# Reshaping a nanobody against a TetR-like domain

The nanobody covers a mostly helical surface, where a hydrophobic strip runs beside charged side chains. That surface belongs to a TetR-like C-terminal domain-containing protein from Catenibacterium, and the sequence shown may be just one domain of it.

Target: MRLLYKIKKDQVYIMNVFHSLNQEEFQDYLSPMIHGLLKMKIEEETQEISIKESDKEFIARFYSYCIVGLLIDWIKDDMKESPELLSDKMSEIMDGCIHRALKRFEIHQN

Starting nanobody: EVQLVESGGGVVQPGGSLRLSCVASRILNPLVVMAWYRQTPGNQRDWLATIASPDLIRYADSVKGRFTVSRDNAKNTVYLQMNSLRPEDTALYYCRDETYDYWGQGTLVTVSS

Co-folded model of the target and the binder:
């Protein structure tokens, strides 16, 4: 969404970090930021759902690996694909999947 | 290491306003995602708002239209402006760094006549 567009706006900074780090170091730089954004989406979607905090964190981590991998591939390809197209694909895949995952972890009190 | 310190809590009448501040000990990265939560005794912390950038802000439905989050990167501070306060807004309010998983100690807000 607009977040990938903001990341593209900072492209020079991100490419400088990418070139100065090995791949593992770059993943450690990028993953926490993606996790924060996923937590925002999850919190917005779970306001009416009783779900453990640890499960929210796990779901955020689960999907962060997918996003980070795709972003690393995109950066390795000199960001040739448009940020808008990449963001649209990720959003379409994730919106249904994240909601379904949250419903599976919902707590039903009895 | 980053420390987050909330301030601005206090006692206010229903319908009143308060502005909370969260100051980080160091400026880290403009991409850091910051959030506000609140908690009543015996309950899990409730998410209120998240700010990732000036153009990317989300609010819980329970506070949308009444609360506004903002960020001053030059002062390394995140704000929560709370208007039209209600007794059910009484809680301990926390800021959180969602990117690096740091919590503040909390600031108490009491809404009572």
């Amino acid at each position: 969404m607009r977040l990938l567009y903001k990341i593209k706006k900072d492209q020079v900074y991100i490419m400088n970090v990418f070139h100065s780090l090995n791949q593992e170091e770059f993943q450690d730089y990028l993953s926490p930021m993606i996790h924060g954004l996923l937590k925002m989406k999850i919190e917005e979607e779970t306001q009416e759902i009783s779900i453990k905090e640890s499960d929210k964190e796990f779901i955020a981590r689960f999907y962060s690996y997918c996003i980070v991998g795709l972003l690393i591939d995109w950066i390795k390809d000199d960001m040739k694909e448009s940020p808008e197209l990449l963001s649209d694909k990720m959003s379409e895949i994730m919106d249904g999947c994240i909601h379904r995952a949250l419903k599976r972890f919902e707590i039903h009190q009895n | 290491e980053v420390q987050l310190v909330e301030s601005g809590g206090g006692v206010v009448q229903p319908g009143g306003s308060l502005r909370l501040s969260c100051v980080a000990s160091r400026i880290l990265n403009p991409l850091v995602v910051m959030a506000w939560y609140r908690q009543t005794p015996g309950n899990q912390r409730d998410w209120l708002a998240t700010i990732a950038s000036p153009d990317l802000i989300r609010y819980a439905d329970s506070v949308k239209g009444r609360f506004t989050v903002s960020r001053d990167n030059a002062k390394n501070t995140v704000y929560l402006q709370m208007n039209s306060l209600r007794p059910e807004d009484t809680a301990l309010y926390y800021c959180r760094d969602e990117t690096y998983d740091y919590w503040g100690q909390g600031t108490l807000v009491t809404v009572s006549s």

Every structure and every change in binding here comes from a computer model, with nothing measured at the bench. Residues are numbered sequentially along each chain, not by an antibody scheme. Substitutions are always in the nanobody, and each step is made on, and compared with, the best design so far.

## The hydrophobic strip and its charged border

Step 1 changes Val33 to Asp in CDR1, Tyr59 to Phe in CDR2 and Glu98 to Arg in CDR3, and computed binding drops sharply. The model cannot place this variant reliably. Val33 had rested on the target's Gly36 and Leu37, Glu98 had formed a salt bridge with its Lys39, and Tyr59 had only grazed its Gln47. Burying an acid and facing a lysine with arginine are both plausible causes. The starting design stays.

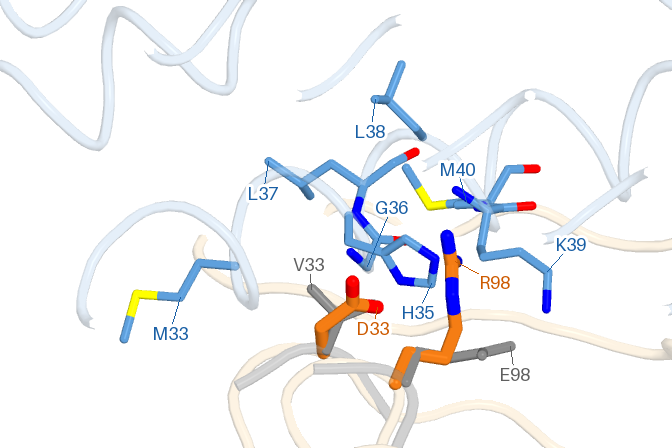
Glu98 to Arg and Val33 to Asp, overlaid on the earlier pose near the target's Gly36, Leu37 and Lys39, with old side chains gray, new ones orange and target residues blue. Each close-up shows one of several predicted models, with close polar atoms joined by dashes; only those that persist from model to model count as bonds in the text.

Step 2, Tyr100 to Trp in CDR3, gives a poorer predicted binder and is dropped. The tyrosine lay against the target's Pro32. With tryptophan no dependable pose emerges, so the contacts cannot say why.

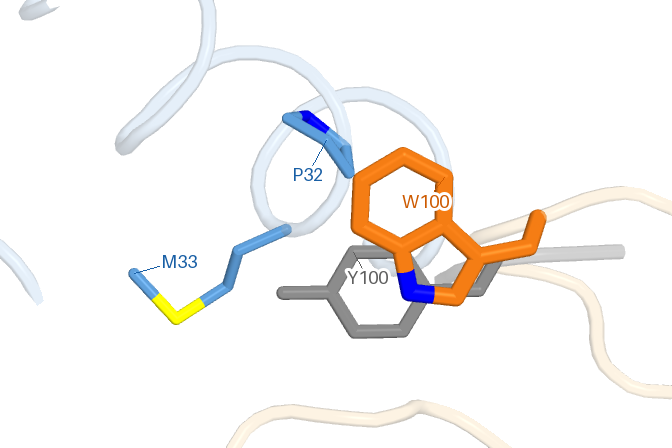
Tyr100 to Trp beside the target's Pro32 and Met33.

Step 3 pairs Arg58 to Ala in CDR2 with Thr99 to Asn in CDR3 and scores above the start, so both are kept. Ala58 still touches the target's Met40 and Glu44 but gives up arginine's salt bridge to Glu44, which appears dispensable. Asn99 holds the target's Pro32 and releases its Met33. In CDR1, Leu31 gains the target's Tyr29 while Asn29 leaves Met33. Neither substitution can be credited alone.

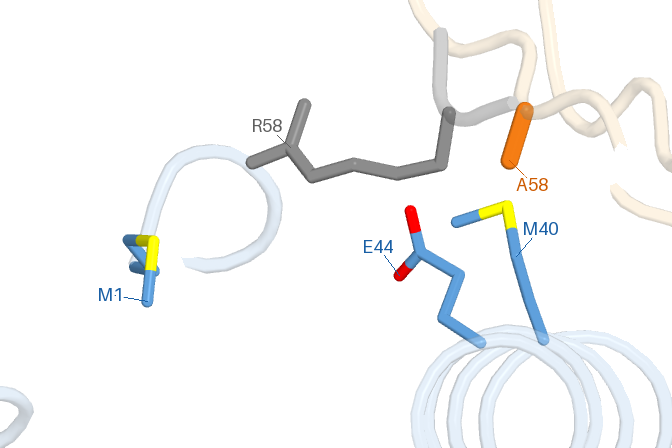
Arg58 to Ala near the target's Met40 and Glu44.

Step 4 changes Ser53 to Asp and Leu56 to Ile in CDR2, plus Glu98 to Leu, and computed binding goes up. Ser53 only brushed the target's Lys6, whereas Asp53 forms a salt bridge with it. Ile56 keeps the target's Met40 and adds its Arg2. Glu98 paired with the target's Lys39 but sat near its like-charged Glu57; Leu98 instead nestles against Gly36 and Lys39. The nanobody's Arg96 also gains a salt bridge to the target's Glu43. Better charge matching may explain the gain, and all three substitutions carry forward.

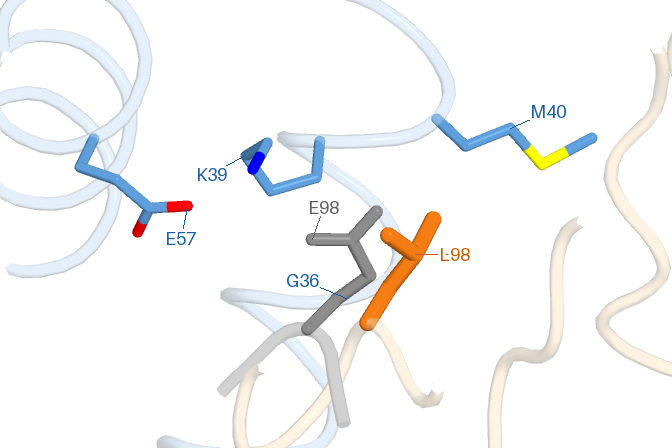
Glu98 to Leu among the target's Gly36, Lys39, Met40 and Glu57.

## CDR1 and CDR3 around the target's Pro32 and Met33

Step 5, Leu31 to Asn, yields a better predicted binder and is kept. Leucine leaned on the target's Tyr29 and Met33. Asparagine stays against Met33 and hydrogen-bonds to Tyr29. With only one substitution made, the credit belongs here, probably because a small amide suits the polar edge of the hydrophobic strip.

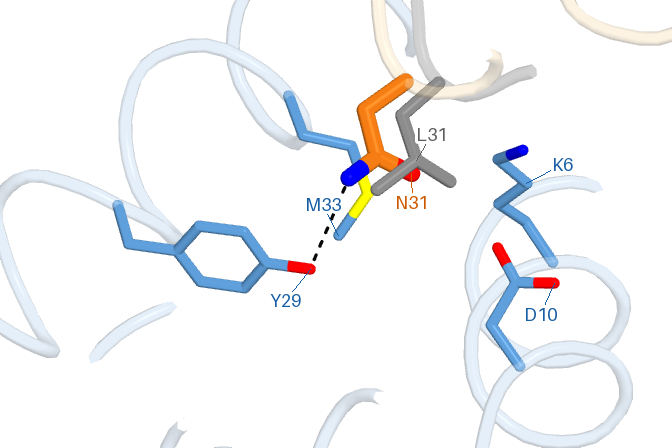
Leu31 to Asn near the target's Tyr29 and Met33.

Step 6, Leu28 to Ile in CDR1, leaves the score essentially level and is not adopted. Neither side chain makes lasting contact with the target.

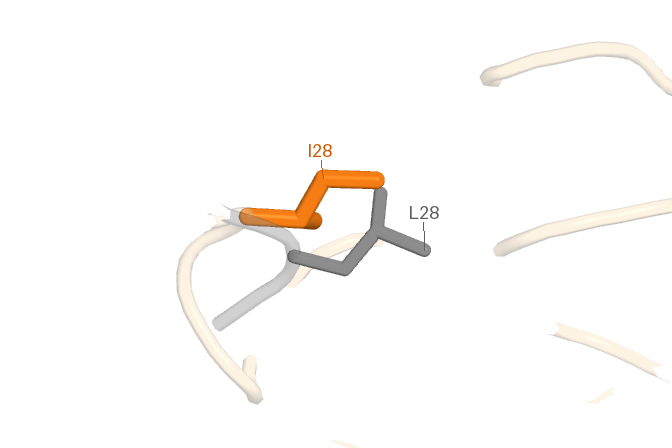
Leu28 to Ile, with no target residue near enough to draw.

Step 7 changes Arg96 to Lys and Asn99 to Leu, both in CDR3, and scores far below the best design so far. Arg96 bridged to the target's Glu43 and Glu53, while lysine finds no stable partner. Leu99 adds the target's His35 to Pro32, but the nanobody's Val33 and Tyr100 slip off Leu37 and Pro32, respectively. Arginine's broad charged tip may span the acids better, though either substitution could be responsible. Both are discarded.

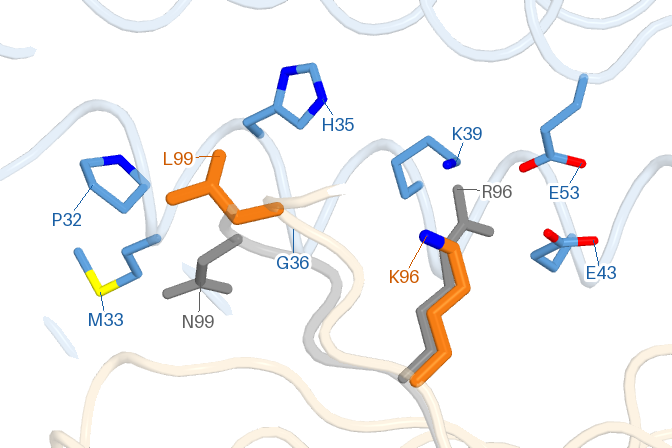
Asn99 to Leu and Arg96 to Lys near the target's Pro32, His35, Glu43 and Glu53.

With step 8, Asn31 to Tyr, the nanobody is less likely to bind, by the model. The ring reaches the target's Leu3, Lys6 and Met33 and hydrogen-bonds to its Asp10, but the bond to Tyr29 disappears. A wider reach apparently does not replace that fit, so Asn31 stays.

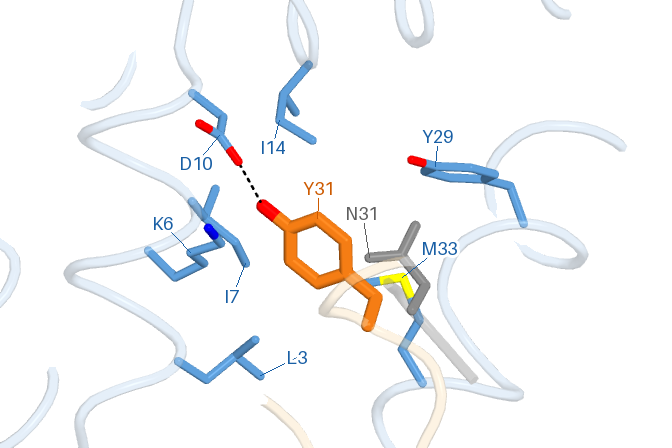
Asn31 to Tyr among the target's Leu3, Lys6, Asp10, Tyr29 and Met33.

Step 9 tries Tyr100 to Trp on the current background, and computed binding holds steady. Either ring rests on the target's Pro32, and tyrosine is retained. This substitution was harmful in step 2, so its effect seems to depend on the rest of the interface.

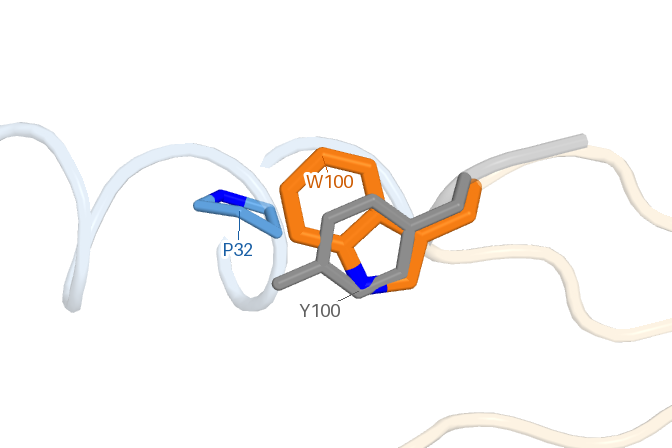
Tyr100 to Trp against the target's Pro32.

## CDR2 and its neighboring loops

Step 10 combines Asp55 to Trp and Ile56 to Leu in CDR2 with Tyr100 to Phe, making a much poorer predicted binder. No trustworthy pose is found. Previously, Asp55 hydrogen-bonded to the target's Tyr5 and paired with its Lys9, Ile56 sat among its Arg2, Tyr5, Lys6 and Met40, and Tyr100 covered its Pro32. Replacing an acid with a bulky ring on this basic patch is the likeliest cause, though it is not tested alone. None is kept.

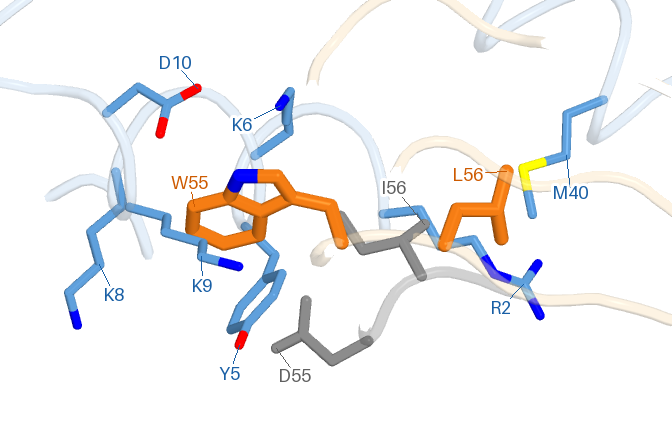
Asp55 to Trp and Ile56 to Leu, overlaid on the earlier pose near the target's Arg2, Tyr5, Lys6, Lys9 and Met40.

Step 11 changes Pro30 to Val in CDR1, Asn31 to Phe and Ala58 to Phe; computed binding falls steeply, and all are dropped. Val30 touches the target's Lys6 without the backbone hydrogen bond that Pro30 made. Phe31 meets the target's Tyr29 and Met33 but cannot reproduce asparagine's hydrogen bond. Phe58 contacts the target's Met40 where alanine touched Glu44. Trading polar bonds for bulk may be the problem.

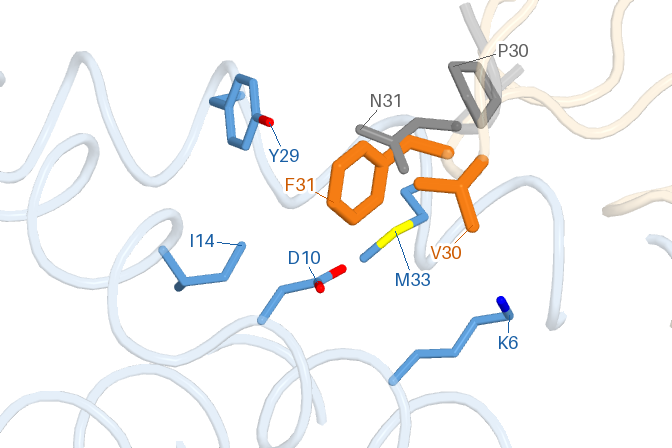
Asn31 to Phe and Pro30 to Val near the target's Lys6, Tyr29 and Met33.

## CDR3 and the surface around the target's Lys39

Step 12, Leu98 to Asn with Asp101 to Ser in CDR3, scores about even with the best design so far, which stays. Asn98 preserves leucine's backbone bond to the target's His35 and contact with its Lys39, and adds a hydrogen bond to its Gly36 backbone. Ser101 removes a charge near the target's Glu57, but Arg96 loses its bridge to Glu43. Gains and losses may cancel.

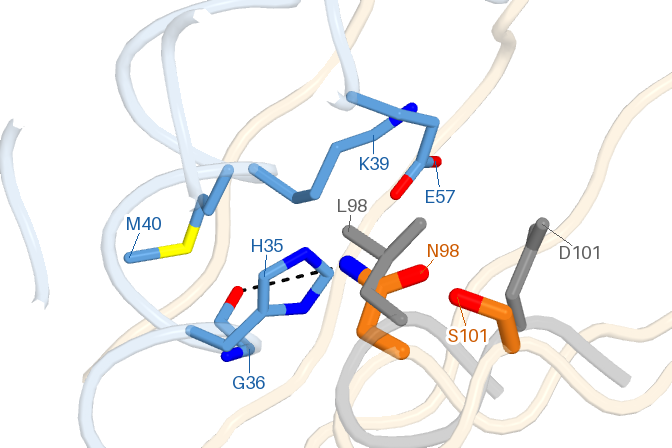
Leu98 to Asn and Asp101 to Ser near the target's His35, Gly36, Lys39 and Glu57.

Step 13 restores two starting residues, Asn31 to Leu and Asn99 to Thr, and the result is far less likely to bind, by the model. Leu31 keeps the target's Met33 but loses the bond to Tyr29, while Thr99 touches Pro32 as asparagine did. The nanobody's Val33 and Ile56 also let go of the target's Leu37 and Arg2, respectively. The drop exceeds the gain in step 5, suggesting that Asn99 matters too. Both asparagines stay.

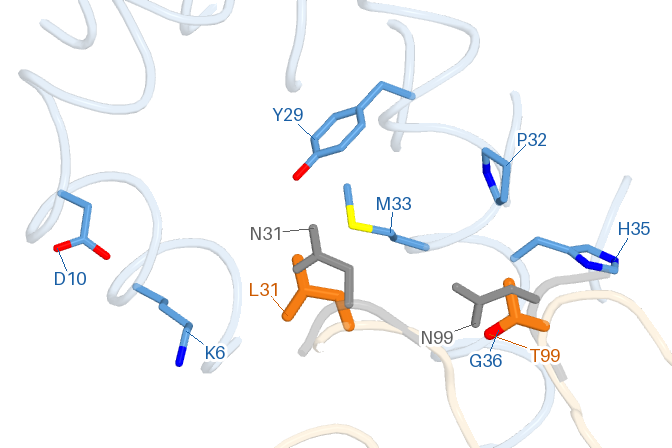
Asn31 to Leu and Asn99 to Thr near the target's Tyr29, Pro32 and Met33.

Step 14 changes Val33 to Leu, Arg96 to Glu and Asp101 to Asn, and computed binding goes down. Leu33 extends to the target's Met40, and Asn101 hydrogen-bonds to its Glu57. Glu96 pairs with the target's Lys39 but abandons Glu43 and Glu53 and approaches the like-charged Glu57. The charge reversal may outweigh the new contacts, and the set is dropped.

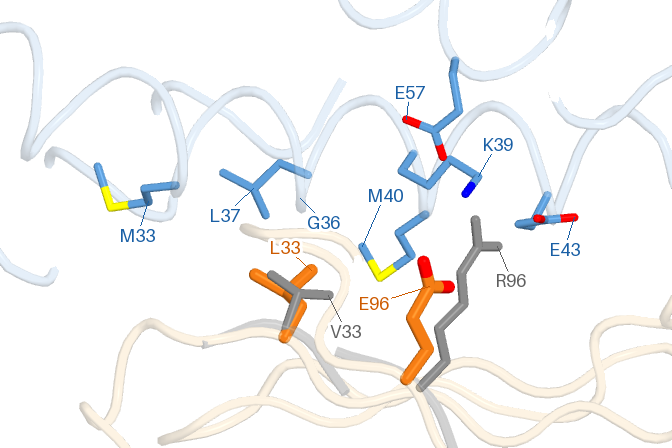
Val33 to Leu and Arg96 to Glu near the target's Leu37, Lys39, Met40, Glu43 and Glu57.

Step 15, Ala58 to Phe, Arg96 to Lys and Tyr100 to Arg, scores far below the best design so far and is set aside. Phe58 adds the target's Met40 to Glu44, and Arg100 still touches its Pro32. Lys96 bridges to the target's Glu53 and Glu57, though not Glu43. These contacts do little to explain so large a fall.

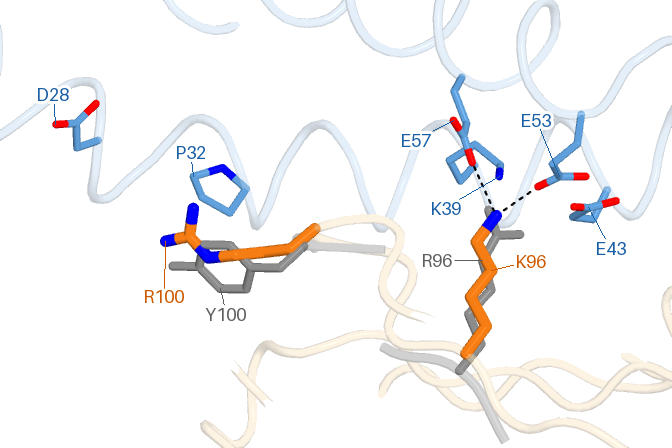
Arg96 to Lys and Tyr100 to Arg near the target's Pro32, Glu43, Glu53 and Glu57.

## The rim of CDR1 and CDR2

Step 16 changes Asn29 to Tyr and Val32 to Tyr in CDR1, and Pro54 to Glu in CDR2, giving a better predicted binder that is kept. None of these positions holds a lasting target contact before or after. Elsewhere, the nanobody's Ala52 gains a backbone hydrogen bond to the target's Lys6, and its Arg71 moves near that same positive charge. The benefit may come indirectly, through loop shape or added negative charge near the basic patch.

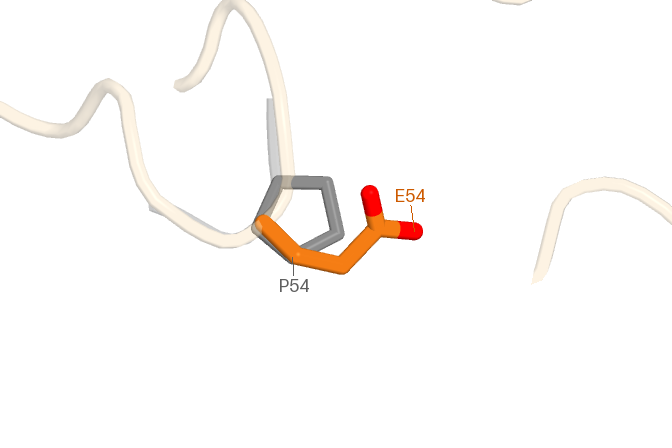
Pro54 to Glu, with no target residue within drawing range.

## The whole interface

The best design overall carries the substitutions from steps 3, 4, 5 and 16. It scores far above the start, and its modelled interface is confident.

Final nanobody: EVQLVESGGGVVQPGGSLRLSCVASRILYPNYVMAWYRQTPGNQRDWLATIADEDIIAYADSVKGRFTVSRDNAKNTVYLQMNSLRPEDTALYYCRDLNYDYWGQGTLVTVSS

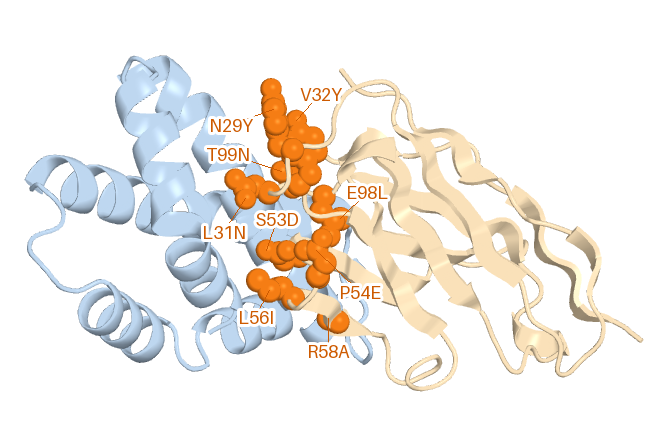
The final complex, with the target pale blue, the nanobody pale orange and side chains that differ from the start as orange spheres.

The predictions favor compact hydrophobic side chains along the strip: nanobody Val33 on the target's Gly36 and Leu37, and Ile56 on its Met40. Position 98 accommodates leucine or asparagine. At the strip's edge, the clearest preference is Asn31, bonding to the target's Tyr29, with Asn99 and an aromatic residue at 100 against its Pro32.

They also favor matched charges: nanobody Asp53 and Asp55 facing the target's Lys6 and Lys9, and Arg96 facing its Glu43 and Glu53. The framework's Tyr37, Trp47 and Asp61 meet the target's Glu43, Glu44 and Gln47, but were never varied.

The model disfavors large or hydrophobic side chains at nanobody position 31. More tentatively, since these changes only came in groups, it argues against replacing Arg96 or Asp55, placing an acid at 33 or arginine at 98, and enlarging Ala58 to phenylalanine.